Shaping a minibinder against a probable nicotinate-nucleotide adenylyltransferase

Our target was a probable nicotinate-nucleotide adenylyltransferase, from an enzyme family that helps make NAD. Its site spanned several loops, helices and strands.

The target sequence: MEIILYGGSFDPIHIGHAFVANEVYQQFRPDKFIFMPAGQSPHKTSRPNVSDQHRLNMIEQTIDYLQFGEIDTFELEQSGKSYTYQTVLYLKEKYKNCTLKILIGYDQYEVIDKWYNLEAIASLASFIVVNRSRDELNLREPFIPFTLPMMDVSATDIRRRMLNGQSVKCLLLDEVEKYIREEHLYEEKKSD

The starting binder, 92 residues long: SEAYERMLNEEENKYNRLKEIAENGSGLTKEEIIDLLYDLFDLMMDLYSLKETKKTIRELFKELGYSEDDYLDFLGDMSQHRIYDFDFQSSR

Backbone model:
Amino acid sequence: MEIILYGGSFDPIHIGHAFVANEVYQQFRPDKFIFMPAGQSPHKTSRPNVSDQHRLNMIEQTIDYLQFGEIDTFELEQSGKSYTYQTVLYLKEKYKNCTLKILIGYDQYEVIDKWYNLEAIASLASFIVVNRSRDELNLREPFIPFTLPMMDVSATDIRRRMLNGQSVKCLLLDEVEKYIREEHLYEEKKSD
Amino acid sequence: SEAYERMLNEEENKYNRLKEIAENGSGLTKEEIIDLLYDLFDLMMDLYSLKETKKTIRELFKELGYSEDDYLDFLGDMSQHRIYDFDFQSSR
């Protein structure tokens, strides 16, 4: 059973995430595609946190649009920082004898040697490294390059636009934007 | 917006605290100072691009007397926890 793991904050999930997910799914045709939302850092105190449930709901809207994928809440259930090694152990136990591929971006690949227990992770899983250009030179095993067109979309830009009352059209799936508007997420809250 | 301006002010305060520590010391351990750098990084990711945030944090590491390897350890930790969209885009 082949499993692809797509981790991220998804705060909010946007068209860049949906595009990457769909392109990877169509290329690799995994038996499972898992969205693994990260726990929020305990250090984030300056902005209103969008609750874990709101992030889960937005991911569900994206899954409904894509017609594939499922959520695993393991990392949300952990206290403190989540290490990918622990997530890999969890998935290998839950899905015994699975083939696991971890979807990462090129920025993560560039510092991947600093990941906790990378050697152990690499013995249990391979990595799909998404980049915006031609195939990367010198990707060593078990890293699999996957080239996609550049999409200059970020959750940070979306949150900034929404906080400042600016349009986010074409940056979010329609159902996600509708959910955000109905629940008043990422808006300036009336304060003292 | 007022919330955005509060975040800008908070970022400036966190940045200036780390500048003060770099210039004058603090009695804090390296681990405690790294936690302050995480706090600043998190806040900056709500205000600025990843590229701009990395530039500022890297400069603070140098001013604190920390090595490039210490900075890369920091980035590796952040990227692994998936707190940020270190995503599919090539870094240059």
């Amino acid at each position: 059973m082949e499993i692809i793991l797509y981790g991220g904050s998804f705060d909010p999930i946007h068209i860049g995430h949906a595009f990457v997910a769909n392109e990877v799914y169509q290329q690799f045709r995994p038996d499972k595609f898992i969205f693994m939302p990260a726990g929020q850092s305990p250090h984030k105190t300056s902005r209103p946190n969008v609750s874990d449930q709101h992030r889960l709901n937005m991911i569900e809207q994206t899954i409904d649009y894509l017609q594939f994928g499922e959520i695993d809440t393991f990392e949300l259930e952990q206290s403190g920082k989540s290490y990918t090694y622990q997530t890999v152990l969890y998935l290998k136990e839950k899905y015994k004898n699975c083939t696991l591929k971890i979807l990462i971006g090129y920025d993560q690949y560039e510092v991947i040697d600093k990941w906790y227990n990378l050697e152990a992770i690499a013995s249990l899983a391979s990595f799909i490294v998404v980049n915006r250009s031609r195939d990367e030179l010198n990707l060593r095993e078990p890293f699999i390059p996957f080239t996609l067109p550049m999409m200059d979309v970020s959750a940070t830009d979306i949150r900034r636009r929404m906080l400042n009352g600016q349009s986010v059209k074409c940056l979010l799936l329609d159902e996600v934007e509708k959910y955000i508007r109905e629940e008043h997420l990422y808006e300036e809250k009336k304060s003292d | 917006s007022e919330a955005y301006e509060r975040m800008l002010n908070e970022e400036e305060n966190k940045y200036n605290r780390l500048k003060e520590i770099a210039e004058n010391g603090s009695g804090l351990t390296k681990e405690e100072i790294i936690d302050l750098l995480y706090d600043l990084f998190d806040l900056m990711m709500d205000l600025y691009s990843l590229k701009e945030t990395k530039k500022t944090i890297r400069e603070l590491f140098k001013e604190l007397g920390y090595s490039e390897d210490d900075y890369l350890d920091f980035l590796g930790d952040m990227s692994q926890h998936r707190i940020y969209d270190f995503d599919f885009q090539s870094s240059r």

The structures were all computed, and every binding outcome was inferred from them without any measurement. Changes always refer to the binder, and each trial was built on, and compared with, the best design so far.

Trial 1, E10Q/I83Y, was a predicted improvement. In the binder's tail loop, isoleucine had only grazed the target's S9 and G39, whereas tyrosine lay along G39, Q40, S41 and P42, a plausible gain from a broad ring meeting a loop. Position 10, in helix 1, skimmed the target's S46 either way. Both changes were kept.

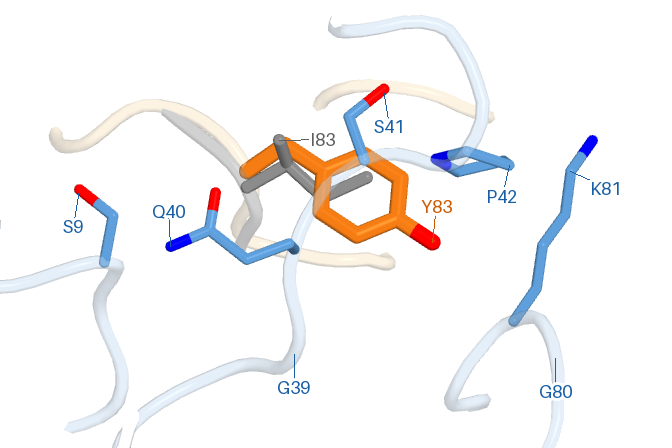
I83Y beside the target's G39 to P42, with the old side chain gray, the new one orange and target residues blue. These views use one predicted model apiece and draw its polar contacts as dashes; the text goes by what most predictions agree on, which may be fewer bonds.

In trial 2, D73N/L75Q/Q80D in helix 4 made an equivalent binder in the prediction and was not kept. N73 traded a salt bridge to the target's K114 for a hydrogen bond, and Q75 largely left the target's V111. D80 gave up packing on the target's Y83 and Y116 but hydrogen-bonded to T84, perhaps in compensation.

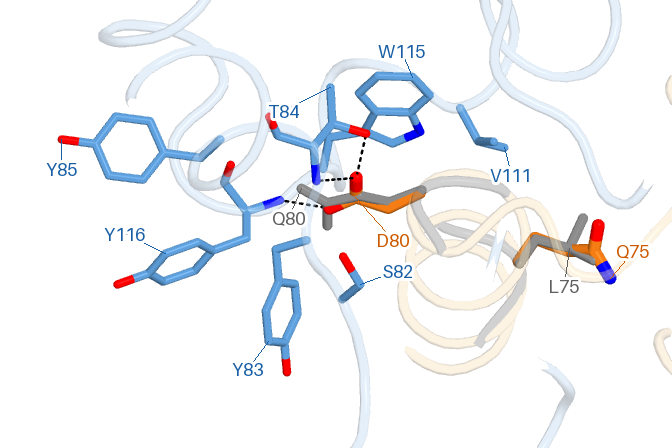
Q80D and L75Q near the target's T84, V111, W115 and Y116.

With D46A/L47K/Y48W, trial 3, the computed verdict was impairment. At the end of helix 2, D46 had formed salt bridges with the target's R47 and R159, which alanine could not do. Positions 47 and 48 had little contact before or after, so the lost acid seemed the likeliest cause.

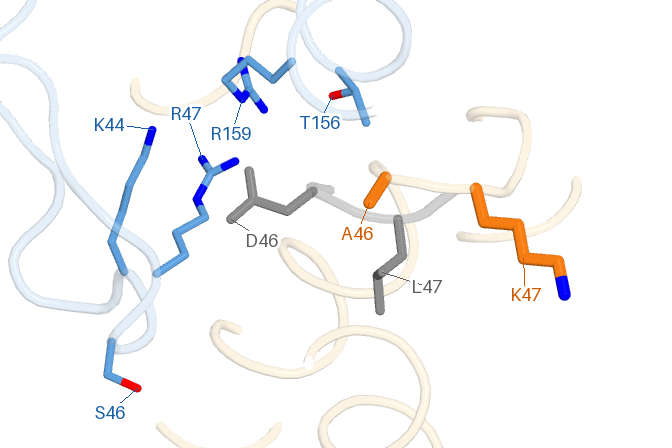
D46A and L47K near the target's R47, T156 and R159.

Trial 4, Y4D/D42A/Q80N, was modelled as affinity-neutral and set aside. D4, in helix 1, replaced packing on the target's R160 and L163 with a salt bridge to R160. A42, in helix 2, still rested on the target's H43, and N80 hydrogen-bonded to its T84. Polar contacts apparently made up for lost packing.

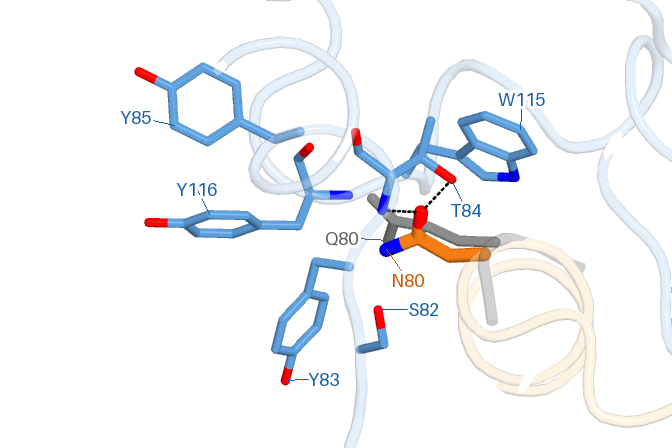
Q80N among the target's Y83, T84, W115 and Y116.

In trial 5, D42P/D87N/S90E greatly weakened predicted binding. P42 shifted from the target's H43 to T45 and S46, and proline may have strained helix 2. In the tail, N87 lost a hydrogen bond to the target's H17, while E90 paired with its R132 but also approached the like-charged D107. Any of the three could have contributed.

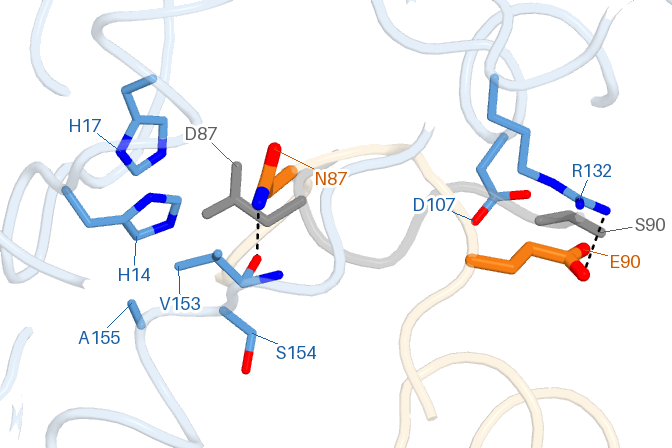
D87N and S90E near the target's H17, D107 and R132.

Trial 6, Y4S/R82L, brought a predicted decline. Just after helix 4, R82 had packed on the target's G7 and G8, formed a salt bridge with E75 and made a backbone hydrogen bond with S9. Leucine held no lasting contact. S4 also surrendered tyrosine's packing, leaving a hydrogen bond to the target's N164, so the blame could not be separated.

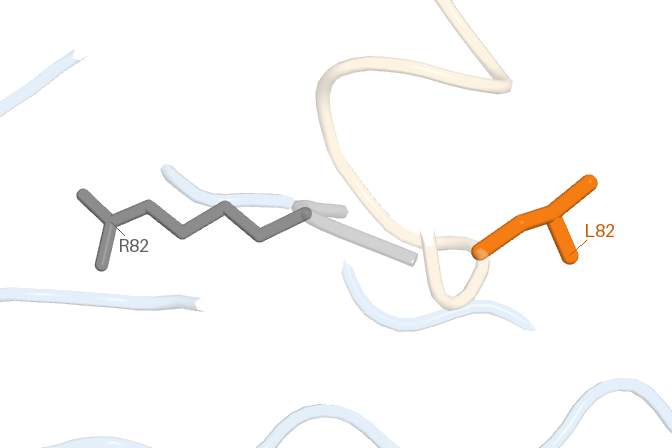
R82L, with the old binder laid onto the new pose and no target residue near enough to draw.

Trial 7, L75Y/R82G/Q89L, gave a better binder in the model, and all three changes were carried forward. Glutamine 89 had been barely in contact, but leucine settled against the target's F19, V20, L148 and M151, with a backbone hydrogen bond to M151. That hydrophobic match was the most plausible gain. Y75 still packed on the target's V111, and G82 kept the backbone bond to S9, so arginine's salt bridge appeared dispensable here.

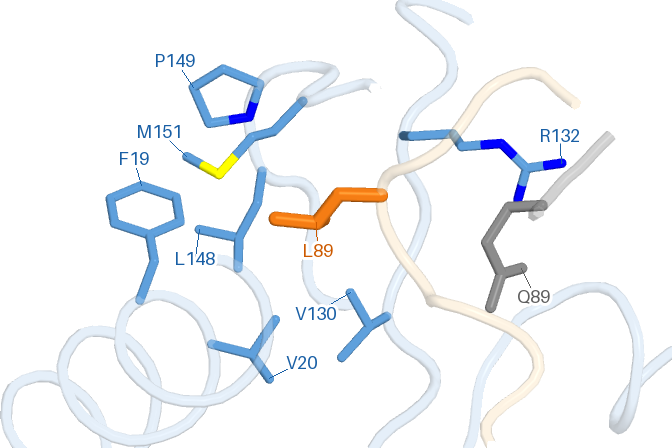
Q89L by the target's F19, V20, L148 and M151, with the old binder laid onto the new pose.

For Q10E/K55E/D73A, trial 8, the prediction was no change, and we stayed where we were. A73 still packed on the target's K114 without a salt bridge, position 55 in helix 3 made no stable contact, and E10 remained peripheral. This tolerated reversal at position 10 suggested that I83Y had driven the gain in trial 1.

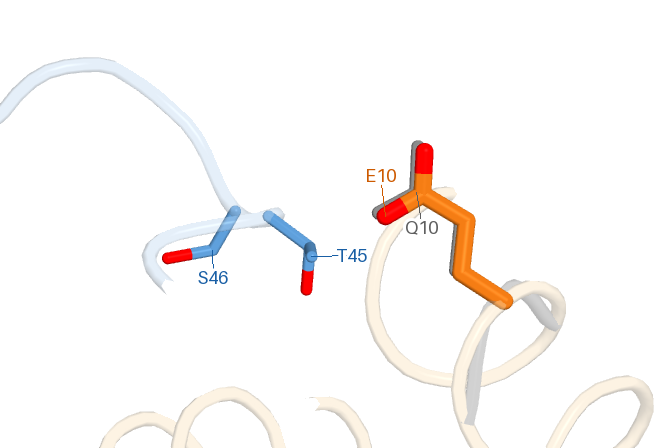
Q10E near the target's T45 and S46.

Trial 9, F86I/R92Y, reduced the computed affinity. In the tail, position 86 packed on the target's Q108 before and after, and position 92 only brushed its D152. The binder's D85 moved from the target's S9 to H14 and A155, but the contacts offered no clear explanation.

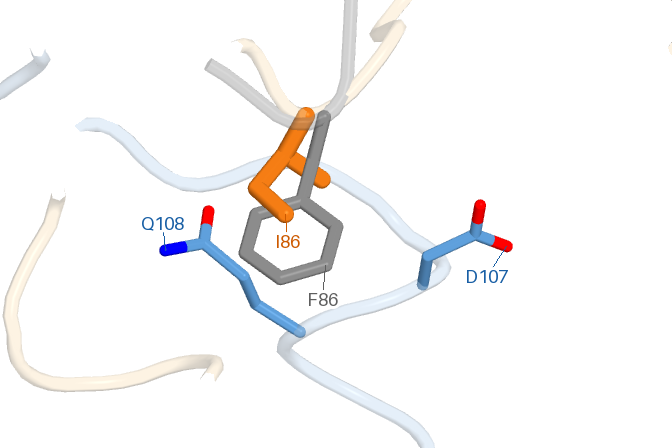
F86I beside the target's D107 and Q108.

Trial 10, D69N/D85L/L89F, was predicted to weaken binding sharply. D85 had hydrogen-bonded to the target's S9, H17 and F10 backbone, whereas leucine merely packed on G7 and G8. F89 left leucine's patch and backbone bond for the target's Y6, L103 to G105 and V130, where the binder's F88 lost its contact with Y6. N69, in helix 4, exchanged a salt bridge to the target's K114 for a hydrogen bond. Disrupting two tail anchors probably cost most.

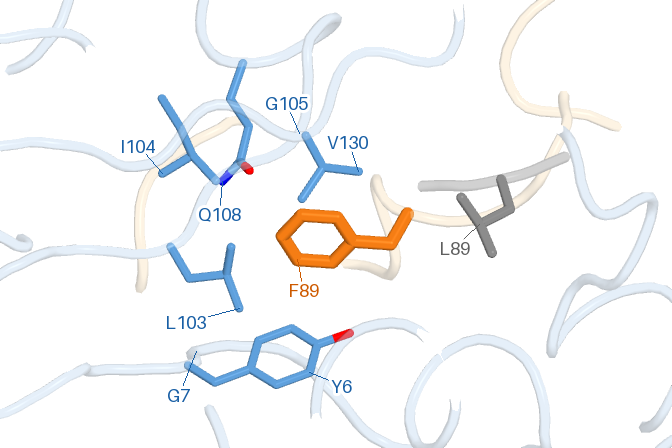
L89F by the target's Y6, L103 to G105 and V130, with the old binder laid onto the new pose.

Trial 11, E2H/D42Q/D69E, showed no predicted departure from the best design so far and was not adopted. H2, in helix 1, kept a backbone bond to the target's E188 without the charge repulsion, and E69 preserved the bridge to K114. Q42 lost a bridge to the target's K44, and G82 its bond to S9, so neither seemed essential.

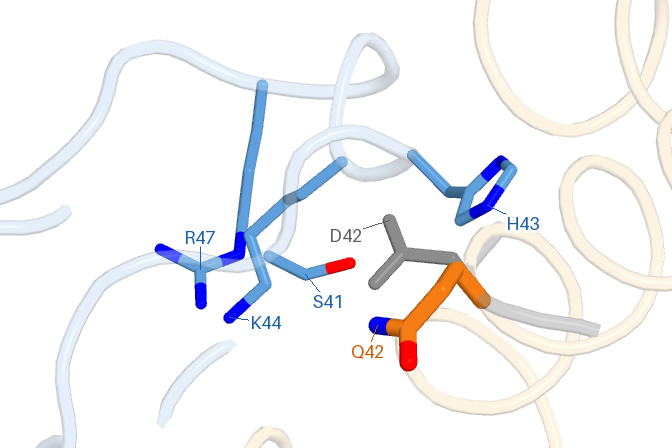
D42Q near the target's S41, H43 and K44.

In trial 12, D42E/D77V/D85E made a far poorer binder in the model. One carbon longer, E85 kept a hydrogen bond to the target's S9 backbone but lost those to F10, H17 and the S9 side chain, suggesting that reach mattered as well as charge. However, V77 in helix 4 also lost a salt bridge to the target's K81, and E42 lost one to K44.

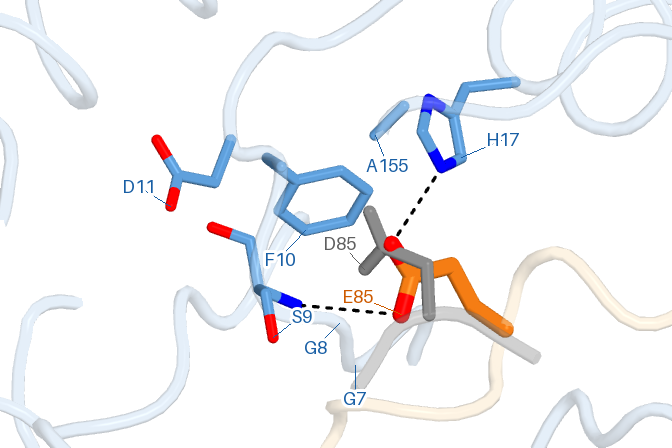
D85E among the target's G8, S9, F10 and H17.

With K55E/D73A, trial 13, the computed verdict was no change, and the pair was left behind. Position 55 again had no steady partner, and alanine still packed on the target's K114. The salt bridge from D73 looked expendable, possibly because the binder's D69 also paired with that lysine.

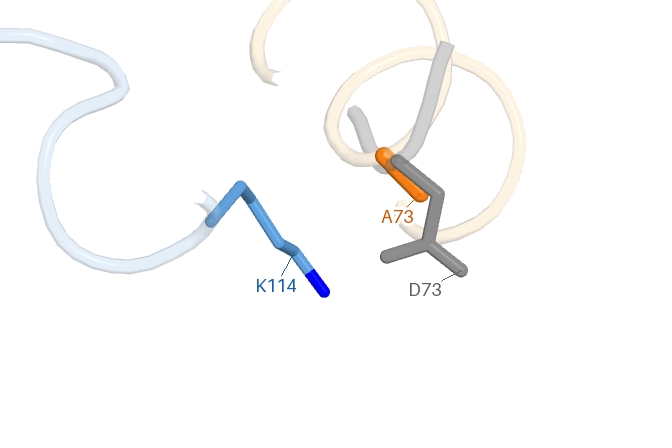
D73A beside the target's K114.

Trial 14, D42N/D46Y/D69G, lowered the predicted affinity. Y46 packed on the target's R47, P48 and R159 but gave up aspartate's bridges to K44, R47 and R159. N42 lost its own bridge to K44, and G69 let go of the target's K114. Removing three acids that faced basic residues probably outweighed the new packing.

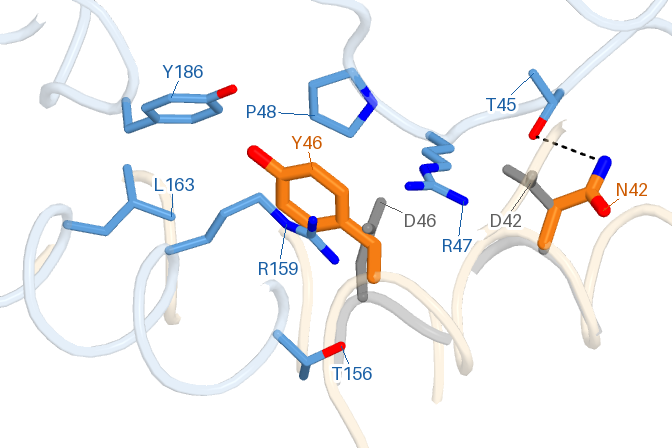
D46Y and D42N near the target's T45, R47, P48 and R159.

Trial 15, D87P/R92Q, strengthened predicted binding, and both changes were kept. P87 still packed on the target's S154 but lost hydrogen bonds to H14 and A155, which the binder's D85 took up as it left S9. Q92 remained marginal at the target's D152. Proline may have stiffened the tail favorably, but the contacts did not settle it, since D85 had shifted similarly in trial 9 with the opposite outcome.

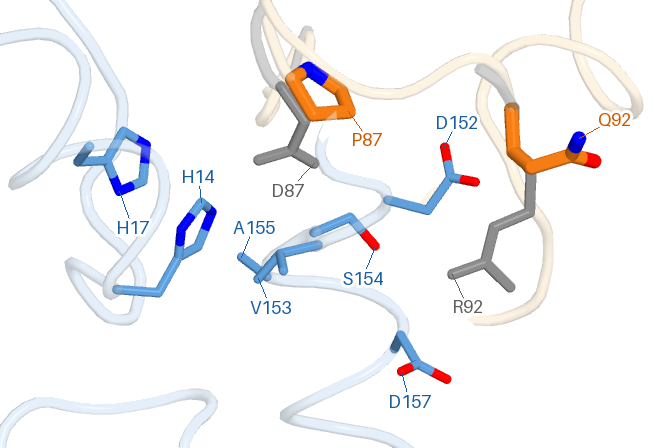
D87P and R92Q near the target's H14, D152, S154 and A155.

That gave us the best design overall, carrying E10Q/L75Y/R82G/I83Y/D87P/Q89L/R92Q and predicted, with a confidently modelled interface, to bind far better than the start.

The final sequence: SEAYERMLNQEENKYNRLKEIAENGSGLTKEEIIDLLYDLFDLMMDLYSLKETKKTIRELFKELGYSEDDYLDFYGDMSQHGYYDFPFLSSQ

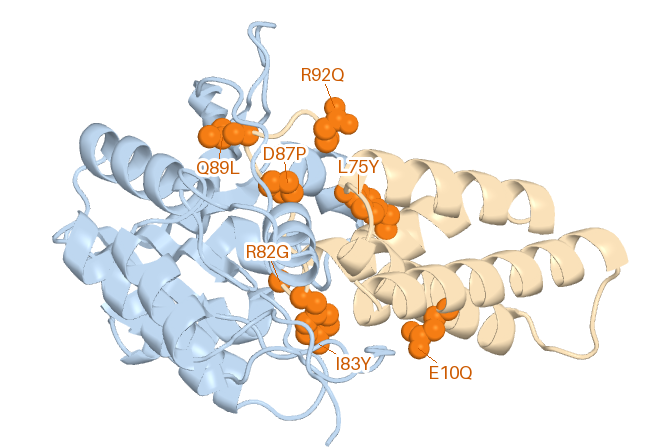
The final complex, with the target pale blue, the binder pale orange and side chains that differ from the start as orange spheres.

So what did this target want? The predictions favored a well-fitted binder tail: tyrosine at 83 along the target's G39 to P42, aspartate at 85 by its H14 and H17, phenylalanine at 88 against its Y6 and L103, and leucine at 89 against its F19, V20, L148 and M151. Glycine at 82 and proline at 87 suited that tail. On the helices, they favored acids at binder positions 46 and 69, facing the target's R159 and K114, and possibly at 77, facing its K81. Binder positions 10, 55, 73 and 80 tolerated the substitutions tried.

The predictions argued against removing the acid at 46, putting leucine or glutamate at 85, leucine at 82, phenylalanine at 89 or proline at 42, though each of these came with other changes and none was tested alone.